User: What surface does this minibinder cover on its target, a GntR-type helix-turn-helix protein from Micromonosporaceae?

Target: MESTSACEGFRVGYRGPLWRSIREDLRHKISVGTYPPGTKIPSTRELADHYETSPVTVRRAIDTMIELGELVGRQGIGVFVPGADESSPR

Starting binder: SNISPEEIFDRFDQPGHSNRDIKDAMDFALEYAETDAERREARRIRRRIRELIANKGNSDELTEVLAELLRFLERVAALKAARAAAQ

Structure prediction before any mutation:
Amino acid sequence: MESTSACEGFRVGYRGPLWRSIREDLRHKISVGTYPPGTKIPSTRELADHYETSPVTVRRAIDTMIELGELVGRQGIGVFVPGADESSPR
Amino acid sequence: SNISPEEIFDRFDQPGHSNRDIKDAMDFALEYAETDAERREARRIRRRIRELIANKGNSDELTEVLAELLRFLERVAALKAARAAAQ
């Protein structure tokens, strides 16, 4: 219910690298449909502005998600949520 | 002398970083590396960073290599902890 001050990502007991918190927030946004399957997520620079961090920290999170198959990098185009979890393309 | 990988990570968690921060991270990585393979990787990453800075035109590529450097530091820290636990 809380929609202000980005409280969702900073609950009690969050101690760890900022890049992991960003990764968990991205996973959440994907799971709830903020970033639908098959769509492009905001650029590294846009995400850095949003999370108030450097593009380097955002890239650390994104790179681990690409390695795990949770995101797909397309050189020169952007980073995308996979569409493979859908039963059939349209 | 008591710098840690976390101090380096904190500098790159800031919205902006300086050429001094990049130099400090590179110098730290070379001292922090323990094995020949680790030192060789640190030198490779440093060479790439230096080339990208000298060329001035490739900020996205610099971001990627800096993220690679920080992941390298994280891996070496984990390996050092594992080696220490095995004593």

Reply: It covers a mostly helical patch around the target's Pro55 and Val56, bordered by Ser54, Arg59 and Arg60, using its own first and fourth helices and a loop. All structures and binding effects here are predictions, not measurements.

User: Is Phe12Leu with Leu66Ile an improvement on the starting design?

Reply: No, a large predicted step backward. In helix 1, Phe12 packs against target Val56 and hydrogen-bonds through its backbone to target Ser54 and Thr57. Leucine keeps only the Ser54 bond, while Ile66 still meets Val56. The lost ring may matter, though this trial cannot separate the mutations.

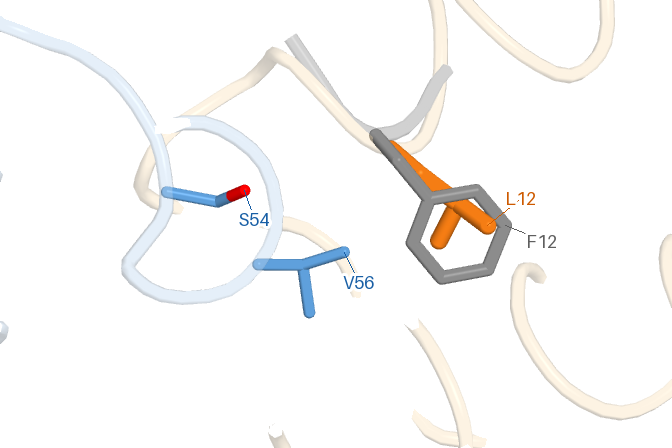
Phe12Leu near target Ser54 and Val56, with the old side chain gray, the new orange and target residues blue. Dashes in these pictures mark polar contacts in a single prediction; the text counts only contacts that most of the models share.

User: Does Gln14Lys with Val65Ala make a better binder?

Reply: Yes, it is predicted to, and becomes the current lead. Loop residue 14 keeps its backbone bond to target Ser54, and neither residue at 65 steadily touches the target, so the contacts leave the gain unexplained.

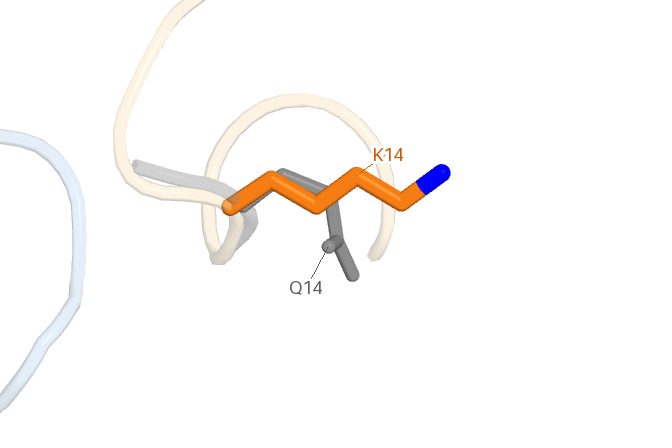
Gln14Lys, with no target residue near enough to draw.

User: Should we expect improvement from Pro15Ala with Thr63Asp?

Reply: No, expect a steep decline, with no reliable pose. Pro15 only grazes the target, but Thr63 in helix 4 rests against target Pro55, Val56 and Arg59. Burying a charge beside the first two is probably costly.

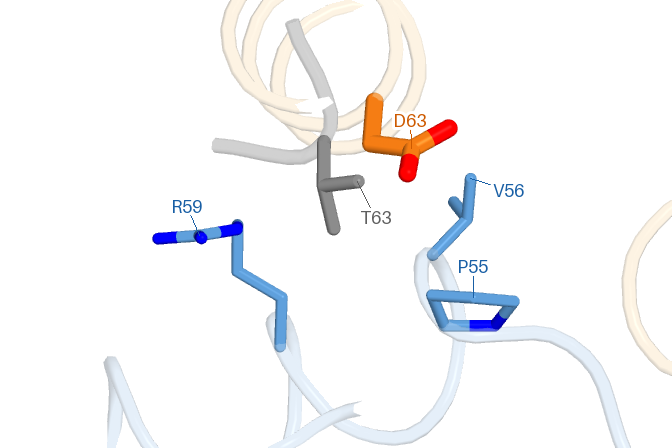
Thr63Asp beside target Pro55, Val56 and Arg59.

User: Would Phe9Asp with Thr63Asn help engage the target?

Reply: No, they should greatly hinder engagement, and the pose becomes uncertain. Binder Phe9 packs against target Arg60, and Thr63 against the nonpolar patch. More polar replacements could spoil either contact.

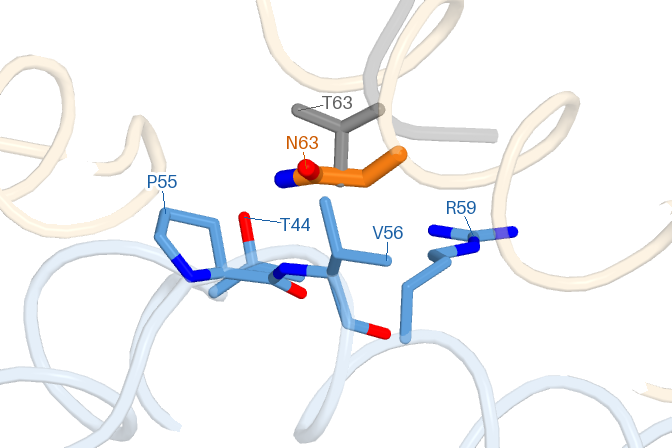
Thr63Asn overlaid on the earlier pose, near target Pro55, Val56 and Arg59.

User: Tighter or looser after Asp60Thr with Glu74Gln?

Reply: Much looser, by prediction. In helix 4, Glu74 forms salt bridges with target Arg20 and Arg60. Glutamine hydrogen-bonds to target Trp19 and Arg60 but lacks the charge, a plausible cause. Binder residue 60 also loses its faint contact with target Thr44, and Lys14 its backbone bond.

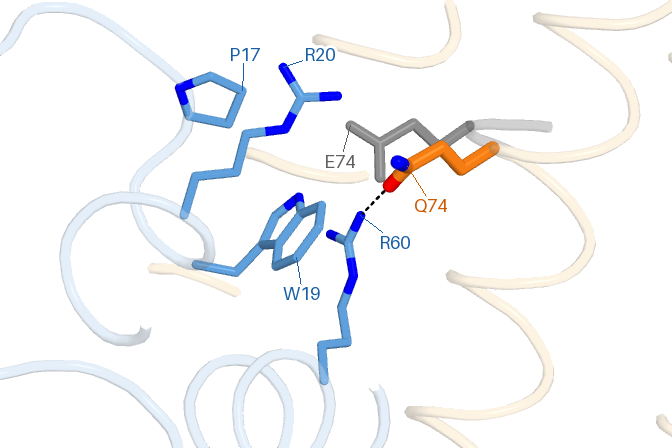
Glu74Gln among target Trp19, Arg20 and Arg60.

User: Against the current lead, does Pro15Arg with Thr63Trp improve binding?

Reply: No, predicted binding declines sharply, without a dependable pose. Tryptophan may be too bulky for Thr63's place against target Pro55 and Val56, or arginine may disturb the binder's loop.

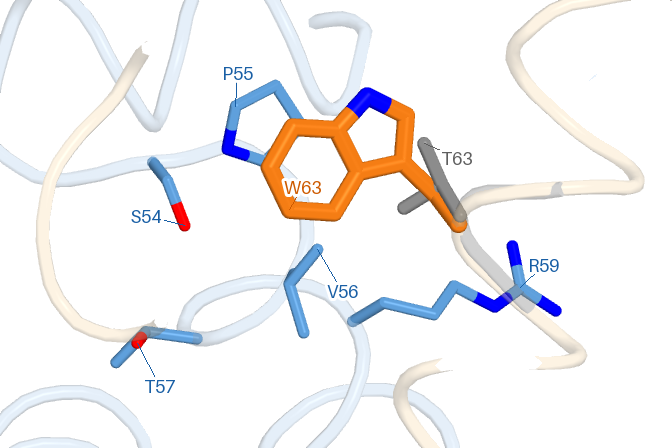
Thr63Trp overlaid on the earlier pose, near target Pro55, Val56 and Arg59.

User: Is combining Pro15Ala, Lys23Gln, Asn58Ser and Thr63Asp an improvement?

Reply: No, a large computed step backward, with no settled pose. Binder Lys23 and Asn58 have no steady target contact, and changing them does not rescue the other pair.

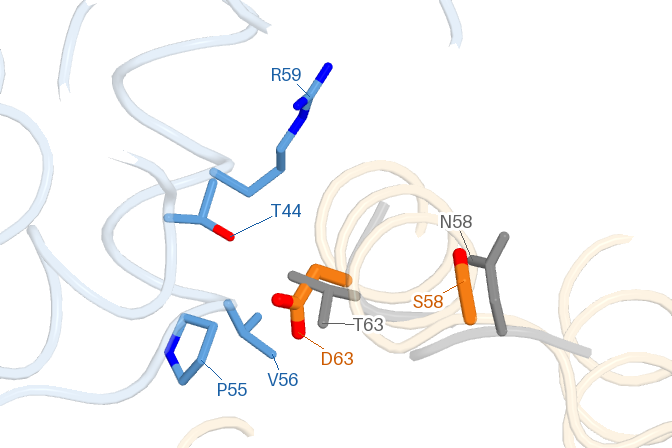
Thr63Asp and Asn58Ser overlaid on the earlier pose, with target Pro55, Val56 and Arg59.

User: Do Pro15Ala, His17Tyr, Ser18Thr and Glu64Ser make a better binder?

Reply: Yes, by prediction, and this becomes the current lead. In the loop, His17 only brushes target Ser54 and Val56, whereas tyrosine's larger ring packs against both, perhaps explaining the gain. The other three touch little or nothing, and Lys14's backbone bond drops out. Since Ala15 is tolerated here, Thr63Asp looks the likelier culprit in the earlier trials that included both.

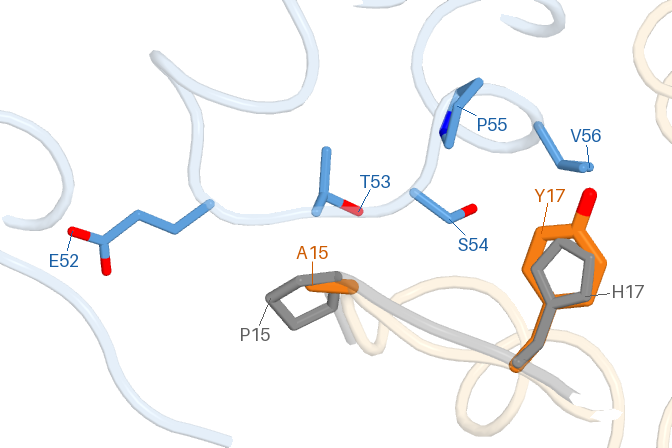
His17Tyr and Pro15Ala beside target Thr53, Ser54 and Val56.

User: Should we expect improvement from Thr63Asp with Phe72His?

Reply: No, expect a severe decline and an uncertain pose. Binder Phe72 has no steady target contact, though it could support the fold. Suspicion again falls on aspartate beside target Pro55 and Val56.

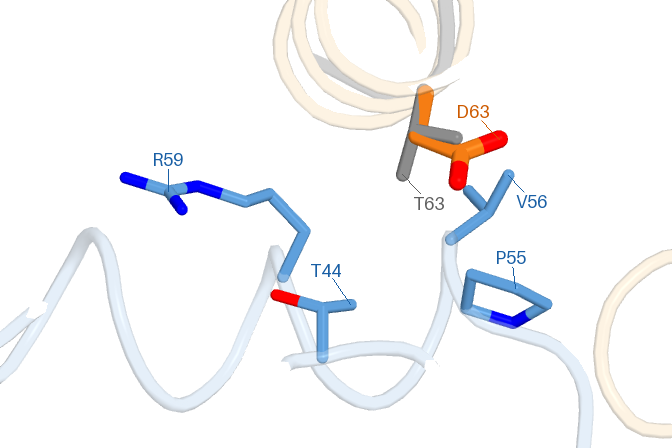
Thr63Asp overlaid on the earlier pose, against target Pro55, Val56 and Arg59.

User: Would Lys23Glu with Asp24Ile help engagement?

Reply: No, predicted engagement is essentially unaffected, so the current lead stays. Both positions lie in the binder's helix 2 and make no lasting target contact before or after.

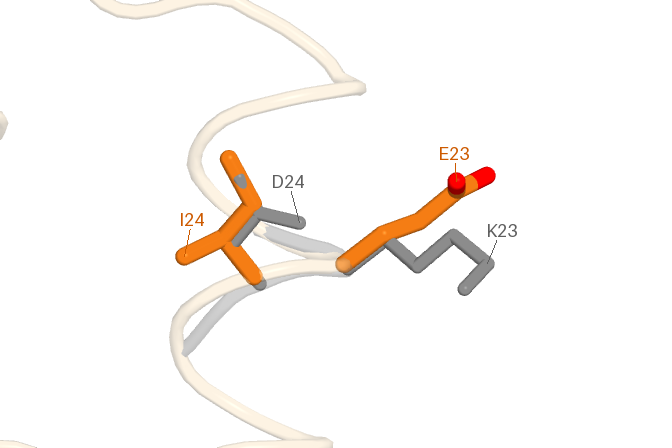
Lys23Glu and Asp24Ile, with no target residue within drawing range.

User: Tighter or looser after Lys14Ser, Tyr17Asp, Ser59Glu and Leu66Gln?

Reply: Far looser in the prediction, with no trustworthy pose. Binder Lys14 and Ser59 only skim the target, but Tyr17 and Leu66 both cover target Val56. Charged or polar replacements probably suit that hydrophobic side chain poorly.

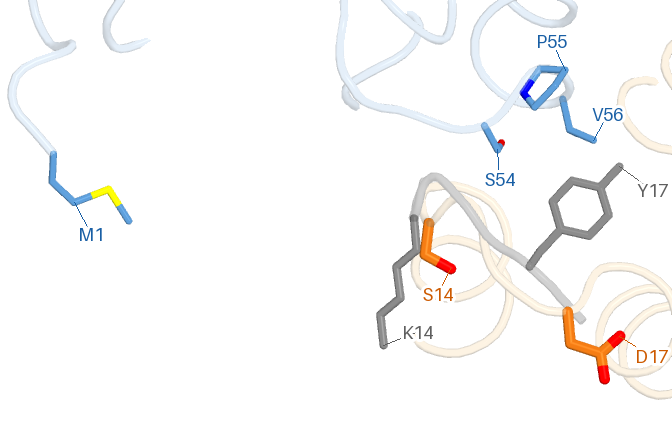
Tyr17Asp and Lys14Ser near target Ser54, Pro55 and Val56.

User: Compared with the current lead, does Ala15His with Thr63Phe improve binding?

Reply: Yes, predicted binding improves, making this the current lead. Phe63 keeps threonine's packing on target Pro55, Val56 and Arg59 and reaches Arg45 too, its flat ring apparently suiting that surface. Where alanine made only glancing contact, His15 hydrogen-bonds to target Asp49 and packs against Glu52.

Binder Asp60 also gains a salt bridge to target Arg59, and binder Ser64 hydrogen-bonds to target Arg59 and Asp63. The binder's Phe9, Leu70 and Glu74 lose some packing. Neither mutation can be credited alone.

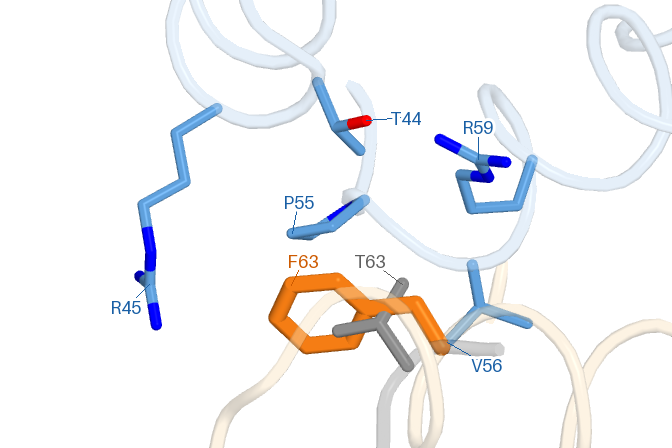
Thr63Phe against target Arg45, Pro55, Val56 and Arg59.

User: Is Phe9Tyr with Leu70Ala an improvement?

Reply: No, a major predicted step backward, with no clear pose. Binder Phe9 now only grazes target Arg60, while Leu70 in helix 4 packs against it. Alanine probably leaves a gap there, although the added hydroxyl could also contribute.

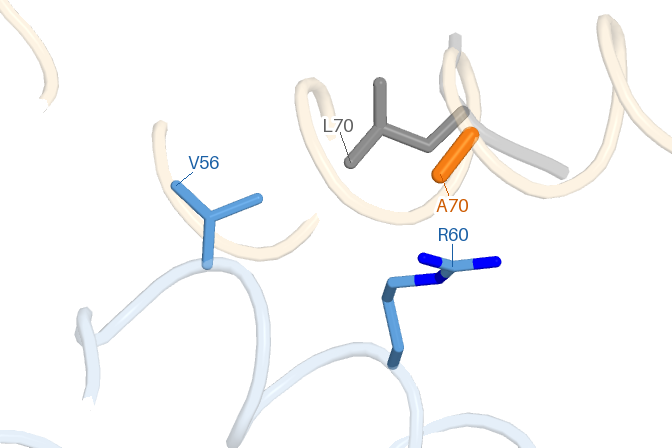
Leu70Ala overlaid on the earlier pose, near target Val56 and Arg60.

User: Does His15Met with Glu74Met give a better binder?

Reply: No, a far poorer one is predicted, its placement uncertain. Methionine cannot readily replace His15's hydrogen bond to target Asp49, or Glu74's bond to target Trp19 and salt bridge to Arg60.

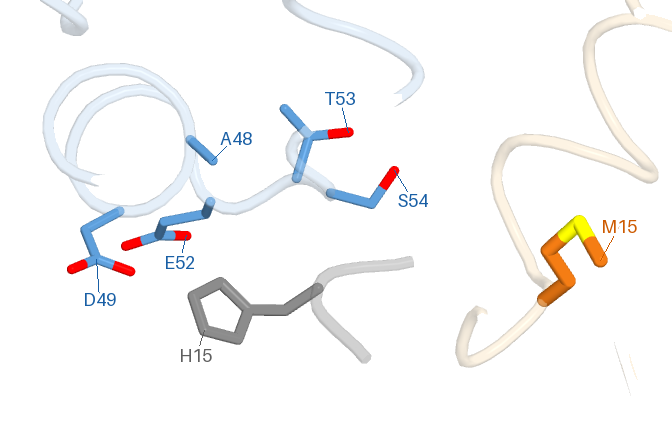
His15Met overlaid on the earlier pose, near target Asp49 and Glu52.

User: Should we expect improvement from Pro5Ile, His15Pro, Tyr17Phe and Phe63Thr?

Reply: No, expect a decline. Binder residue 5 makes no steady contact, and Phe17 packs as tyrosine does. Pro15 trades target Asp49 and Glu52 for Thr53, Thr63 no longer reaches target Arg45, and binder Asp60 and Ser64 lose their polar links. This supports the value of His15 and Phe63 as a pair.

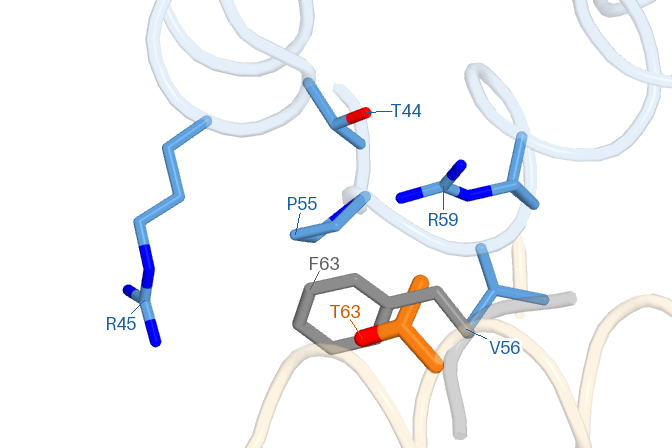
Phe63Thr near target Arg45, Pro55, Val56 and Arg59.

User: Would Phe9Glu, Asp60Glu, Phe63Glu and Leu70Glu help engagement?

Reply: No, they should badly hinder it, and no convincing pose emerges. Glutamates might seem suited to the target's arginines, but binder Phe63 and Leu70 supply nonpolar packing that charge probably cannot replace.

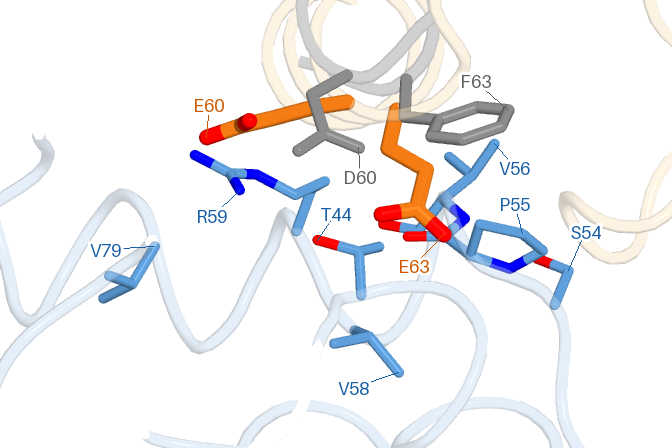
Phe63Glu and Asp60Glu overlaid on the earlier pose, near target Pro55, Val56 and Arg59.

User: Tighter or looser after Asp13Gly with Asp60Glu?

Reply: Much looser, as modelled, with the pose in doubt. In helix 1, Asp13 packs against target Leu18 and hydrogen-bonds to Thr57 and, through its backbone, Thr53. Glycine removes the side chain and may loosen the helix, while the longer Glu60 could misalign the salt bridge to target Arg59.

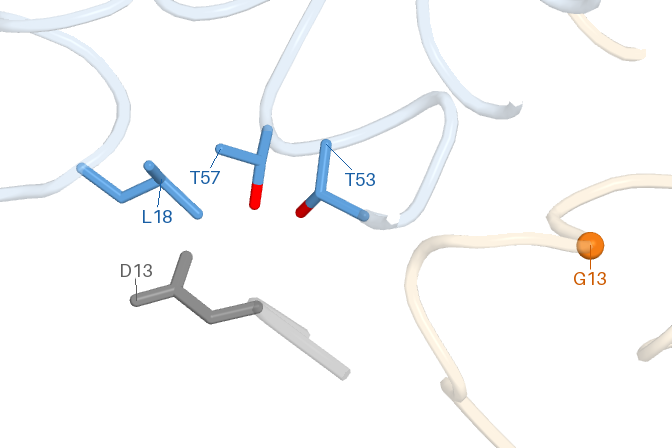
Asp13Gly overlaid on the earlier pose, near target Leu18, Thr53 and Thr57.

User: Which design comes out best overall?

Reply: The one carrying Gln14Lys, Pro15His, His17Tyr, Ser18Thr, Thr63Phe, Glu64Ser and Val65Ala. It is predicted to bind far better than the start, with a confidently modelled interface.

Final binder: SNISPEEIFDRFDKHGYTNRDIKDAMDFALEYAETDAERREARRIRRRIRELIANKGNSDELFSALAELLRFLERVAALKAARAAAQ

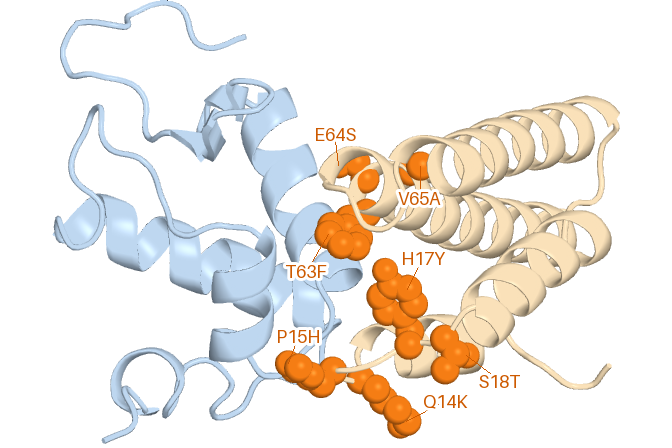
The final complex, with the target pale blue, the binder pale orange and side chains that differ from the start as orange spheres.

User: What does this target want from a binder?

Reply: The predictions favor nonpolar cover over target Pro55 and Val56, from rings at binder positions 12, 17 and 63 and leucine at 66, with binder Ala67 and Leu70 against target Arg59 and Arg60. Around that core, they favor polar partners on the binder: Asp13 for target Thr57, His15 for Asp49, Asp60 and Ser64 for Arg59, Arg71 for Glu67, and Glu74 for Trp19 and Arg60.

They disfavor aspartate, glutamate, asparagine or oversized tryptophan at binder position 63, shrinking residues 12, 13 or 70, and neutralizing Glu74. Every trial combines mutations, so these preferences at individual positions remain inferences.